Side-chain edits in a minibinder against DinB

The target was the bacterial damage-inducible protein DinB.

Target sequence: MAEMTAEQAHALLHNFFLGSMKNESRTTKKILEAVPADKGSYQPDACAKSAIELARHIAVADNFFIESVLNGVFNPGSVTIPENVKTPAEIATWYEQTYAKNFDALTKATGDQLIKIIELRGLFQQPAILFLQFGLLHAIHHRGQLSTYLRPMGSKVPAIYGESYDSALAKKAAQAQA

Starting binder sequence: SSEEDEYVMDQMMKDNQEFVEAVMGGYTMKEFIKFLQEKIDEVEAKAGKNEGGQEFIAYLKQQKAMLEAAEAKS

Predicted complex (target, then binder):
């Protein structure tokens, strides 16, 4: 079994994670902003999170994974949205500002911080840096979930990664004609 | 609810394990690029035109492109 060195973890952070995390955070902000202010209570069924609950969950969780890596420990409930942050637009602004601070702190993390073995829910122990991937998967999953709410709420799904679904279909149609 | 959260968390832990095994298994950058392409192909086959699946595919493609750029410099 290979052990990750501090140098390898530092390189993985700077060459892989920071760029991905920056790009994903901008996409997440766009999706949060797309929730209409008067549709926060929308839910597709009685068992699903409402749009506003899901938006808050996404915003909190993204910051929680970074802060847990920085702190070297997972403390559930340690990241909370201020009580005066209520609307989707306010949540998106809070998310962006908080994430920027956490992202900046993460850029300064040492390789030793990144390789510290930390534990999630007593089930999963690995170098702290590898939980950044789990955080990205969590964000993409729930953001995809929230995206499915947008059309029923009367909103548009934002372009993701510089390309919309419609532009992707147009490219595929053009390629098929060639 | 907490049951739905645990189910989603468990599925993400399983999805994450494949990534961790690749990283900890000593994949070269080229091998990891291939791993990402294989995952893209798998999700494209399963997701079809689902918007959530398209977001995951876009994420994987961007990750792959960043690795390709890094590999080209080395």

All structures and binding changes here were computed, and none was checked by measurement.

1. With p.Val20Met + p.Glu51Pro, predicted affinity went down relative to the starting design, the first parent. Neither binder could be placed reliably on the target. Proline at position 51 may have disturbed helix 3, but its effect could not be separated from that of the longer side chain in helix 1.

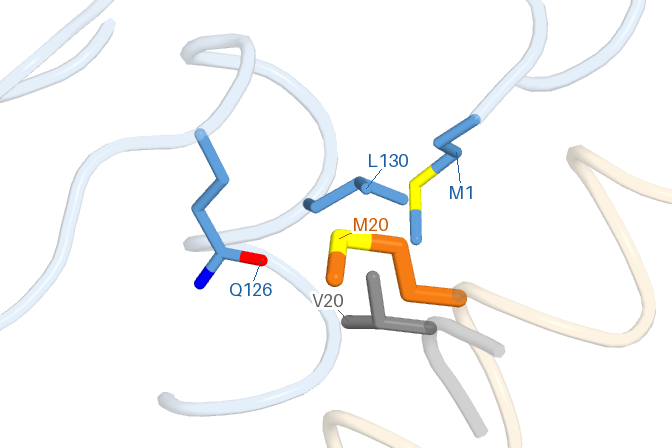
The p.Val20Met edit, with the old side chain gray, the new one orange, and target Met1, Gln126 and Leu130 blue. Dashes in these pictures mark polar contacts in a single prediction; the text goes by what most predictions agree on, which may be fewer bonds.

2. The bottom line on p.Asp15Ala was essentially unchanged predicted binding. The alanine, in helix 1, made no lasting contact with the target. Removing the negative charge brought no evident benefit, and the parent stayed.

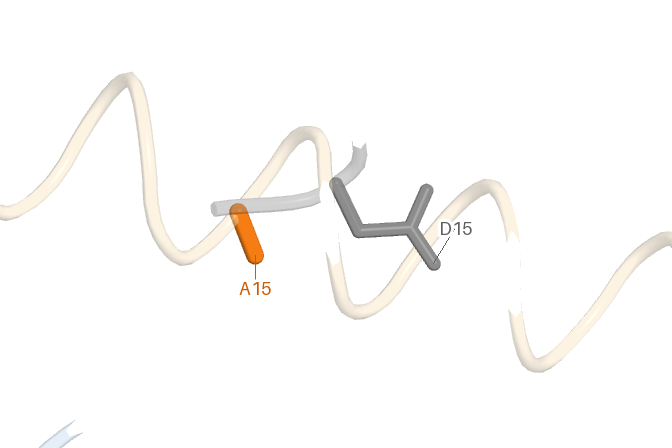
The p.Asp15Ala edit, with the parent overlaid on the new pose and no target residue near enough to draw.

3. Placing p.Val20Trp on the binder sent predicted binding down against the parent. This round isolated position 20 and suggested that a bulky indole suited this part of helix 1 less well than valine, though no trustworthy pose showed why.

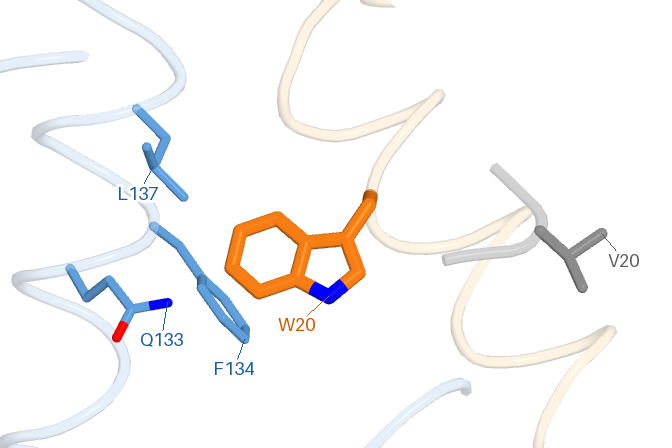
The p.Val20Trp edit near target Gln133, Phe134 and Leu137, with the parent overlaid on the new pose.

4. Computed affinity after p.Leu67Met stood about level with that of the parent, which was retained. The binding geometry remained uncertain, but exchanging one medium-sized hydrophobic side chain for another in helix 3 was chemically mild.

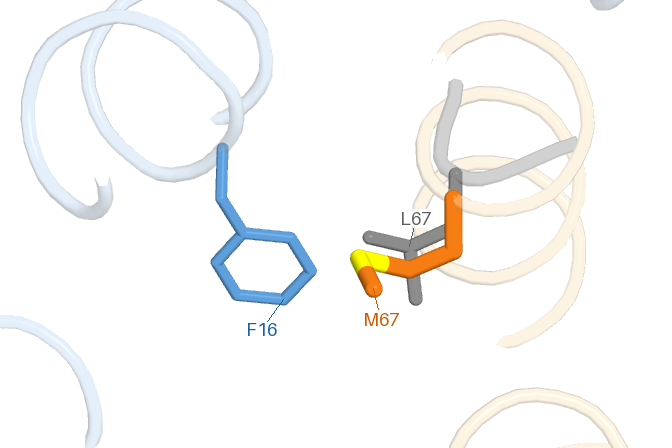
The p.Leu67Met edit beside target Phe16.

5. The next model carried p.Asn16Asp + p.Lys49Asp, which appeared to impair binding. The pair added an acid to helix 1 and reversed a charge in a loop, making an already acidic binder more negative. With no dependable pose, the loss could not be traced to a contact.

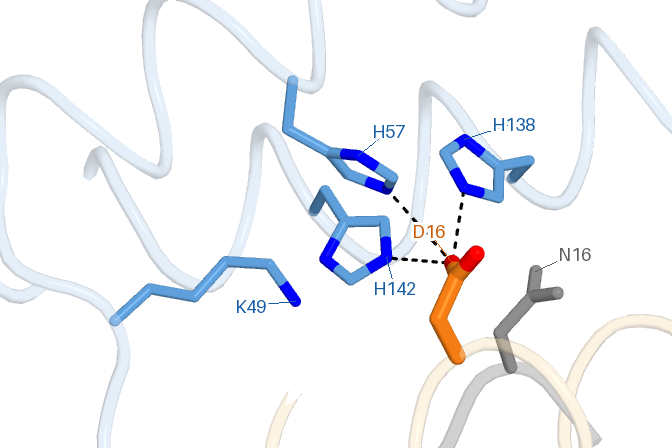
The p.Asn16Asp edit near target His57, His138 and His142, with the parent overlaid on the new pose.

6. Versus the parent, p.Asn16Leu + p.Tyr59Val was predicted to bind worse. Helix 1 lost a polar amide, while helix 3 traded an aromatic ring for a short, beta-branched side chain that helices generally disfavor. Either could have mattered, and the binder's placement stayed unresolved.

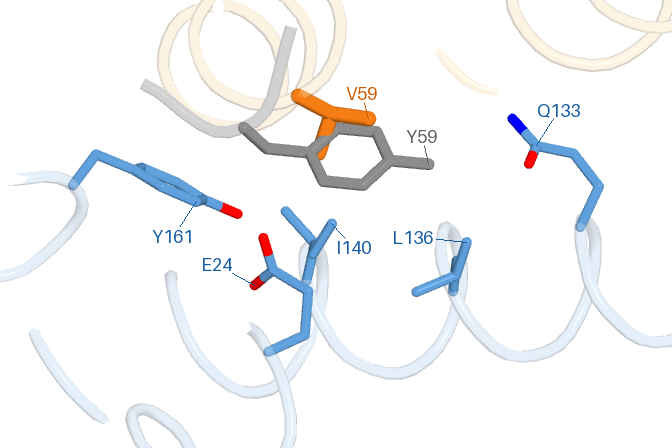
The p.Tyr59Val edit among target Glu24, Leu136, Ile140 and Tyr161.

7. With p.Glu4Pro + p.Gln54Thr, predicted affinity came out flat, and the parent stayed. There were no reliable contacts to interpret for either helix 1 or helix 3. Proline may have been tolerated because position 4 lay near the start of its helix, where it disrupts little backbone hydrogen bonding.

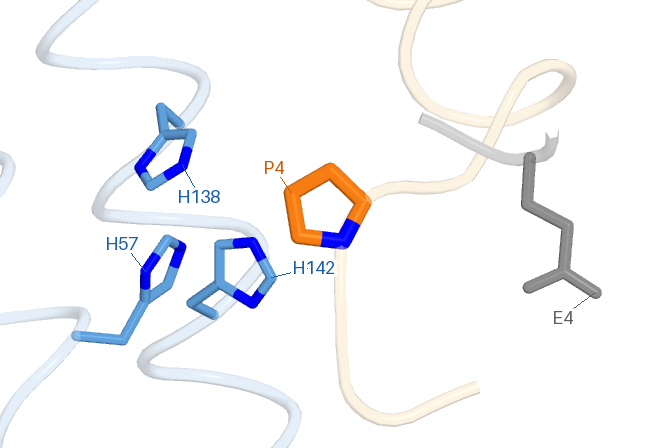
The p.Glu4Pro edit near target His57, His138 and His142, with the parent overlaid on the new pose.

8. The verdict on p.Leu67Tyr was poorer predicted binding. Since methionine had been tolerated at this helix 3 position, the rigid, bulkier ring was a plausible cause, although no settled pose supported that inference.

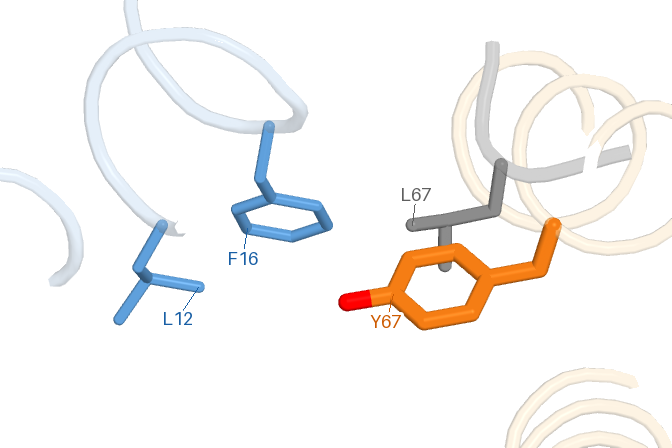
The p.Leu67Tyr edit beside target Leu12 and Phe16.

9. Putting p.Val20Leu + p.Met66Leu on the binder lowered modeled binding against the parent. Both sites, in helices 1 and 3, stayed hydrophobic, and the pose stayed uncertain. A larger residue at position 20 again accompanied a loss, though the second edit might have contributed.

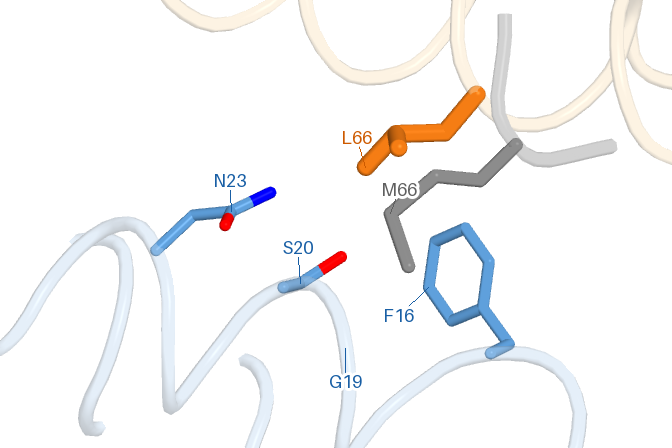
The p.Met66Leu edit near target Phe16, Gly19, Ser20 and Asn23.

10. Predicted affinity after p.Phe19Leu + p.Ala58Tyr stood below that of the parent, still the starting design. Helix 1 lost an aromatic ring and helix 3 gained one, but the complex was too poorly defined to explain the result.

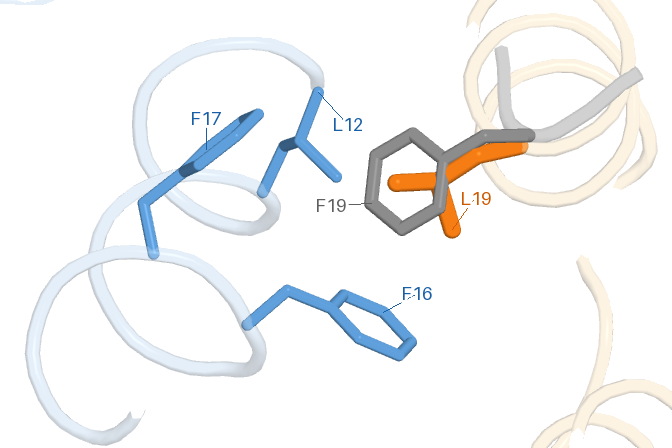
The p.Phe19Leu edit near target Leu12, Phe16 and Phe17, with the parent overlaid on the new pose.

11. When p.Tyr59Leu + p.Gln62Asn was modeled, it appeared to enhance binding greatly, and this design became the parent. Where there had been no reliable pose, helix 3 now set Leu59 against target Glu24, Leu136 and Ile140, and Asn62 against target Ser20. Leucine plausibly fitted that largely aliphatic patch better than tyrosine, while the shorter amide may have suited the small serine. Neither edit was tested alone, so the credit belonged to the pair.

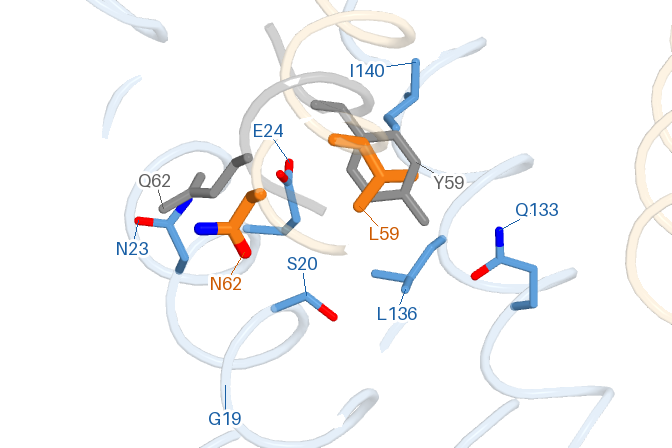
The p.Tyr59Leu + p.Gln62Asn edits among target Ser20, Glu24, Leu136 and Ile140.

12. Versus the new parent, p.Ala58Met + p.Leu67Phe was expected to bind worse. In helix 3, position 58 still met target Tyr161, and Phe67 reached target Leu12 as well as Phe16. Binder Met24 picked up target Met1, but binder Asn62 lost its packing on target Ser20. The added bulk may have disturbed how the helix sat, a reminder that new contacts need not mean a better fit.

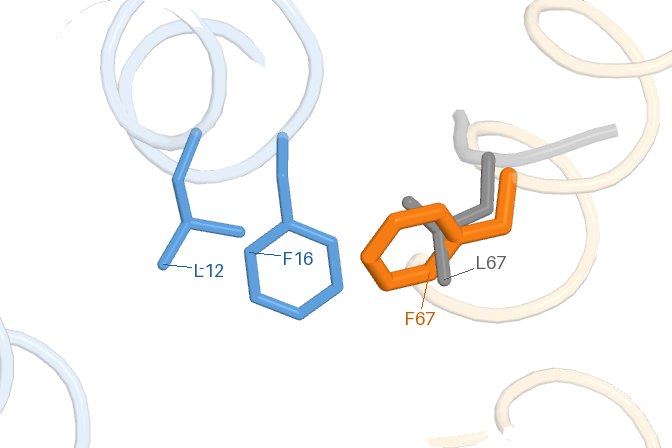
The p.Leu67Phe edit beside target Leu12 and Phe16.

13. With p.Gln54Lys + p.Met66Asn, predicted affinity went up, and both helix 3 edits were carried forward. Position 54 had no persistent target contact before or after. Binder Met66 had rested on target Gly19, whereas Asn66 only grazed target Asn15, Phe16, Gly19 and Ser20. Binder Glu55 also gained packing against target Ile140. A compact polar residue or the added positive charge may have helped, but the contacts did not clearly explain the gain.

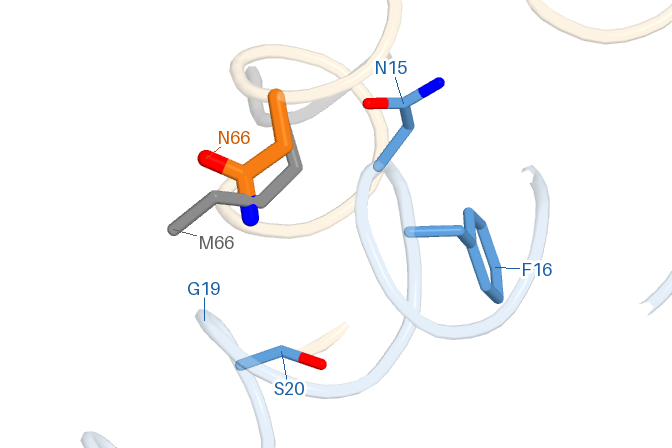
The p.Met66Asn edit near target Asn15, Phe16, Gly19 and Ser20.

14. The bottom line on p.Asn16Glu + p.Phe32Trp was far poorer predicted binding. In helix 1, Asn16 had touched target Phe124 and Phe134 and hydrogen-bonded to target Gln126. Glutamate lost the Phe124 contact, kept the others and added a hydrogen bond to the Phe134 backbone. In helix 2, Trp32 kept target Phe16 and reached target Leu12. The pose shifted, and despite new contacts elsewhere, binder Val8 left target His141 while binder Met12 left target Phe134 and His138. That lost helix 1 packing may have outweighed the gains.

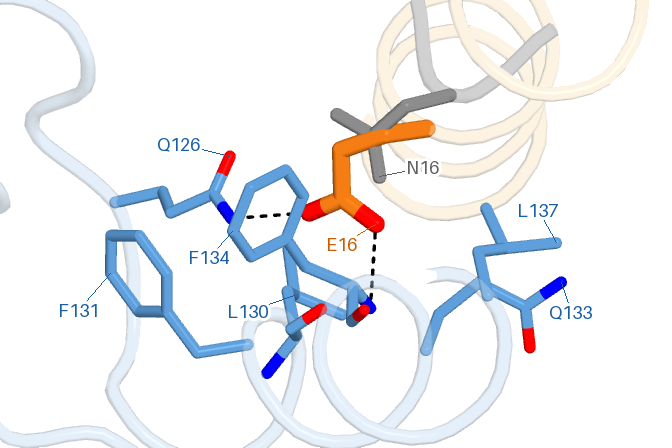
The p.Asn16Glu edit near target Gln126, Gln133 and Phe134, with the parent overlaid on the new pose.

15. Placing p.Phe19Tyr + p.Asn62Phe on the binder drove computed binding far below the parent's. In helix 1, Tyr19 retained target Phe16, Phe17 and Gln133 and added target Leu130. In helix 3, Phe62 spread beyond target Ser20 to Gly19 and Asn23, while binder Glu55 lost its packing on target Arg143. A hydroxyl in a largely hydrophobic patch and a large ring on a polar surface were both plausible costs.

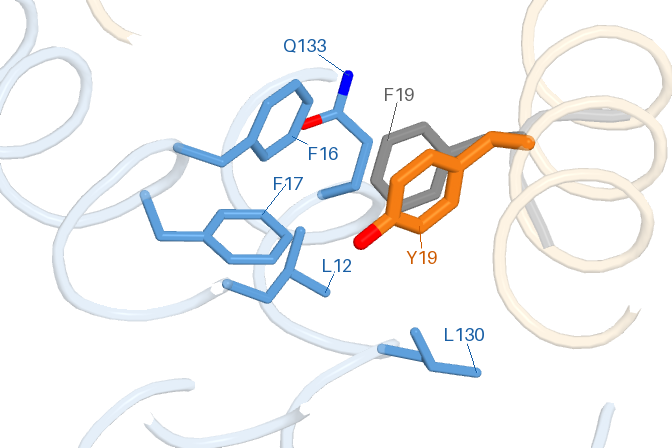
The p.Phe19Tyr edit among target Phe16, Phe17, Leu130 and Gln133.

16. Predicted affinity after p.Glu55Gln stood above that of the parent, and the edit was kept. In helix 3, Glu55 had lain against target Ile140, Arg143 and Tyr161, with a salt bridge to the arginine and a hydrogen bond to the tyrosine. Gln55 instead hydrogen-bonded to target Arg143 and Ser147 and rested on target Ile160 and Tyr161. Binder Glu51 now met target Ser147 and hydrogen-bonded to target Tyr161, which binder Lys54 also touched. A neutral amide costs less to bury and can both donate and accept hydrogen bonds, which may have more than repaid the lost salt bridge.

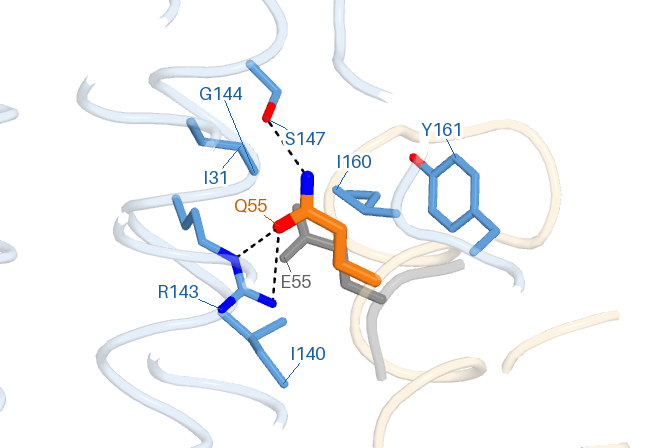
The p.Glu55Gln edit among target Arg143, Ser147, Ile160 and Tyr161.

17. The model with p.Leu36Lys appeared to bind more strongly, and it became the parent. Both leucine and lysine at this helix 2 position merely brushed target Phe16, with lysine also skimming target Gln133. The larger changes were in helix 1. Binder Met9 replaced Val8 against target His141, binder Met12 exchanged target Phe134 and His138 for Ile140, and binder Asp15 gained a hydrogen bond to target Gln133. The benefit therefore seemed indirect.

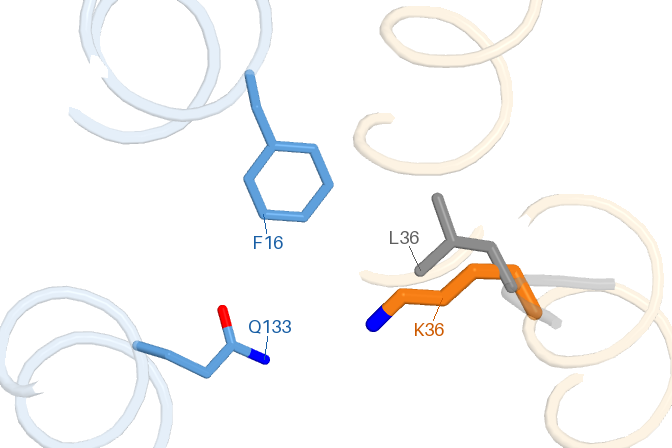
The p.Leu36Lys edit beside target Phe16 and Gln133.

18. Versus the parent, p.Phe56Ile was predicted to bind far worse. The helix 3 phenylalanine had pressed against target Leu137, whereas isoleucine only just reached target Ile140. Helix 1 contacts also rearranged, with binder Met9 and Met12 losing target His141 and binder Val8 regaining it. The ring probably filled space that the shorter, branched side chain could not, supporting the neighboring contacts too.

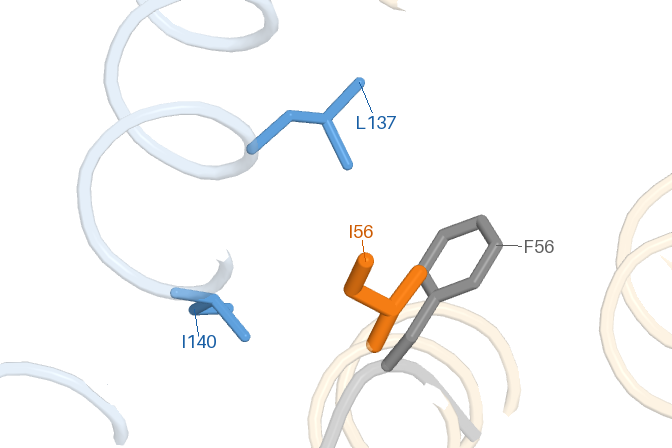
The p.Phe56Ile edit beside target Leu137 and Ile140.

The best design overall came from round 17 and carried p.Leu36Lys + p.Gln54Lys + p.Glu55Gln + p.Tyr59Leu + p.Gln62Asn + p.Met66Asn. It was predicted to bind far better than the start, through a confidently modeled interface.

Final binder sequence: SSEEDEYVMDQMMKDNQEFVEAVMGGYTMKEFIKFKQEKIDEVEAKAGKNEGGKQFIALLKNQKANLEAAEAKS

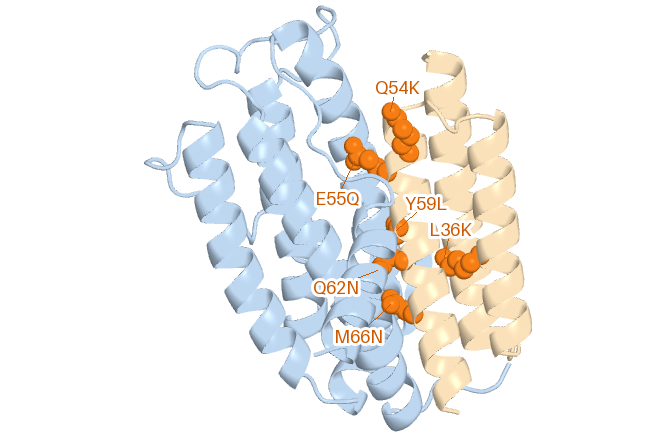
The whole final complex, with the target pale blue, the binder pale orange and side chains that differ from the start as orange spheres.

Against DinB, the predictions favored a hydrophobic center, with binder Leu59 on target Leu136 and Ile140, an aromatic Phe56 on target Leu137, and binder Met9 and Met12 on target His141. A second hydrophobic cluster gathered binder Phe19, Phe32 and Leu67 around target Phe16.

Around these patches, they favored neutral amides. Binder Gln55 hydrogen-bonded to target Arg143 and Ser147, binder Asn62 and Asn66 to target Ser20, and binder Gln63 to target Gln133. Lysine was preferred to leucine at binder position 36, on the edge of the interface.

The predictions argued against tryptophan at binder position 20, tyrosine at 67 and especially isoleucine at 56. Less certainly, because those edits came in pairs, they also disfavored replacing binder Asn16 or Phe19 and putting bulky side chains at 58 or 62.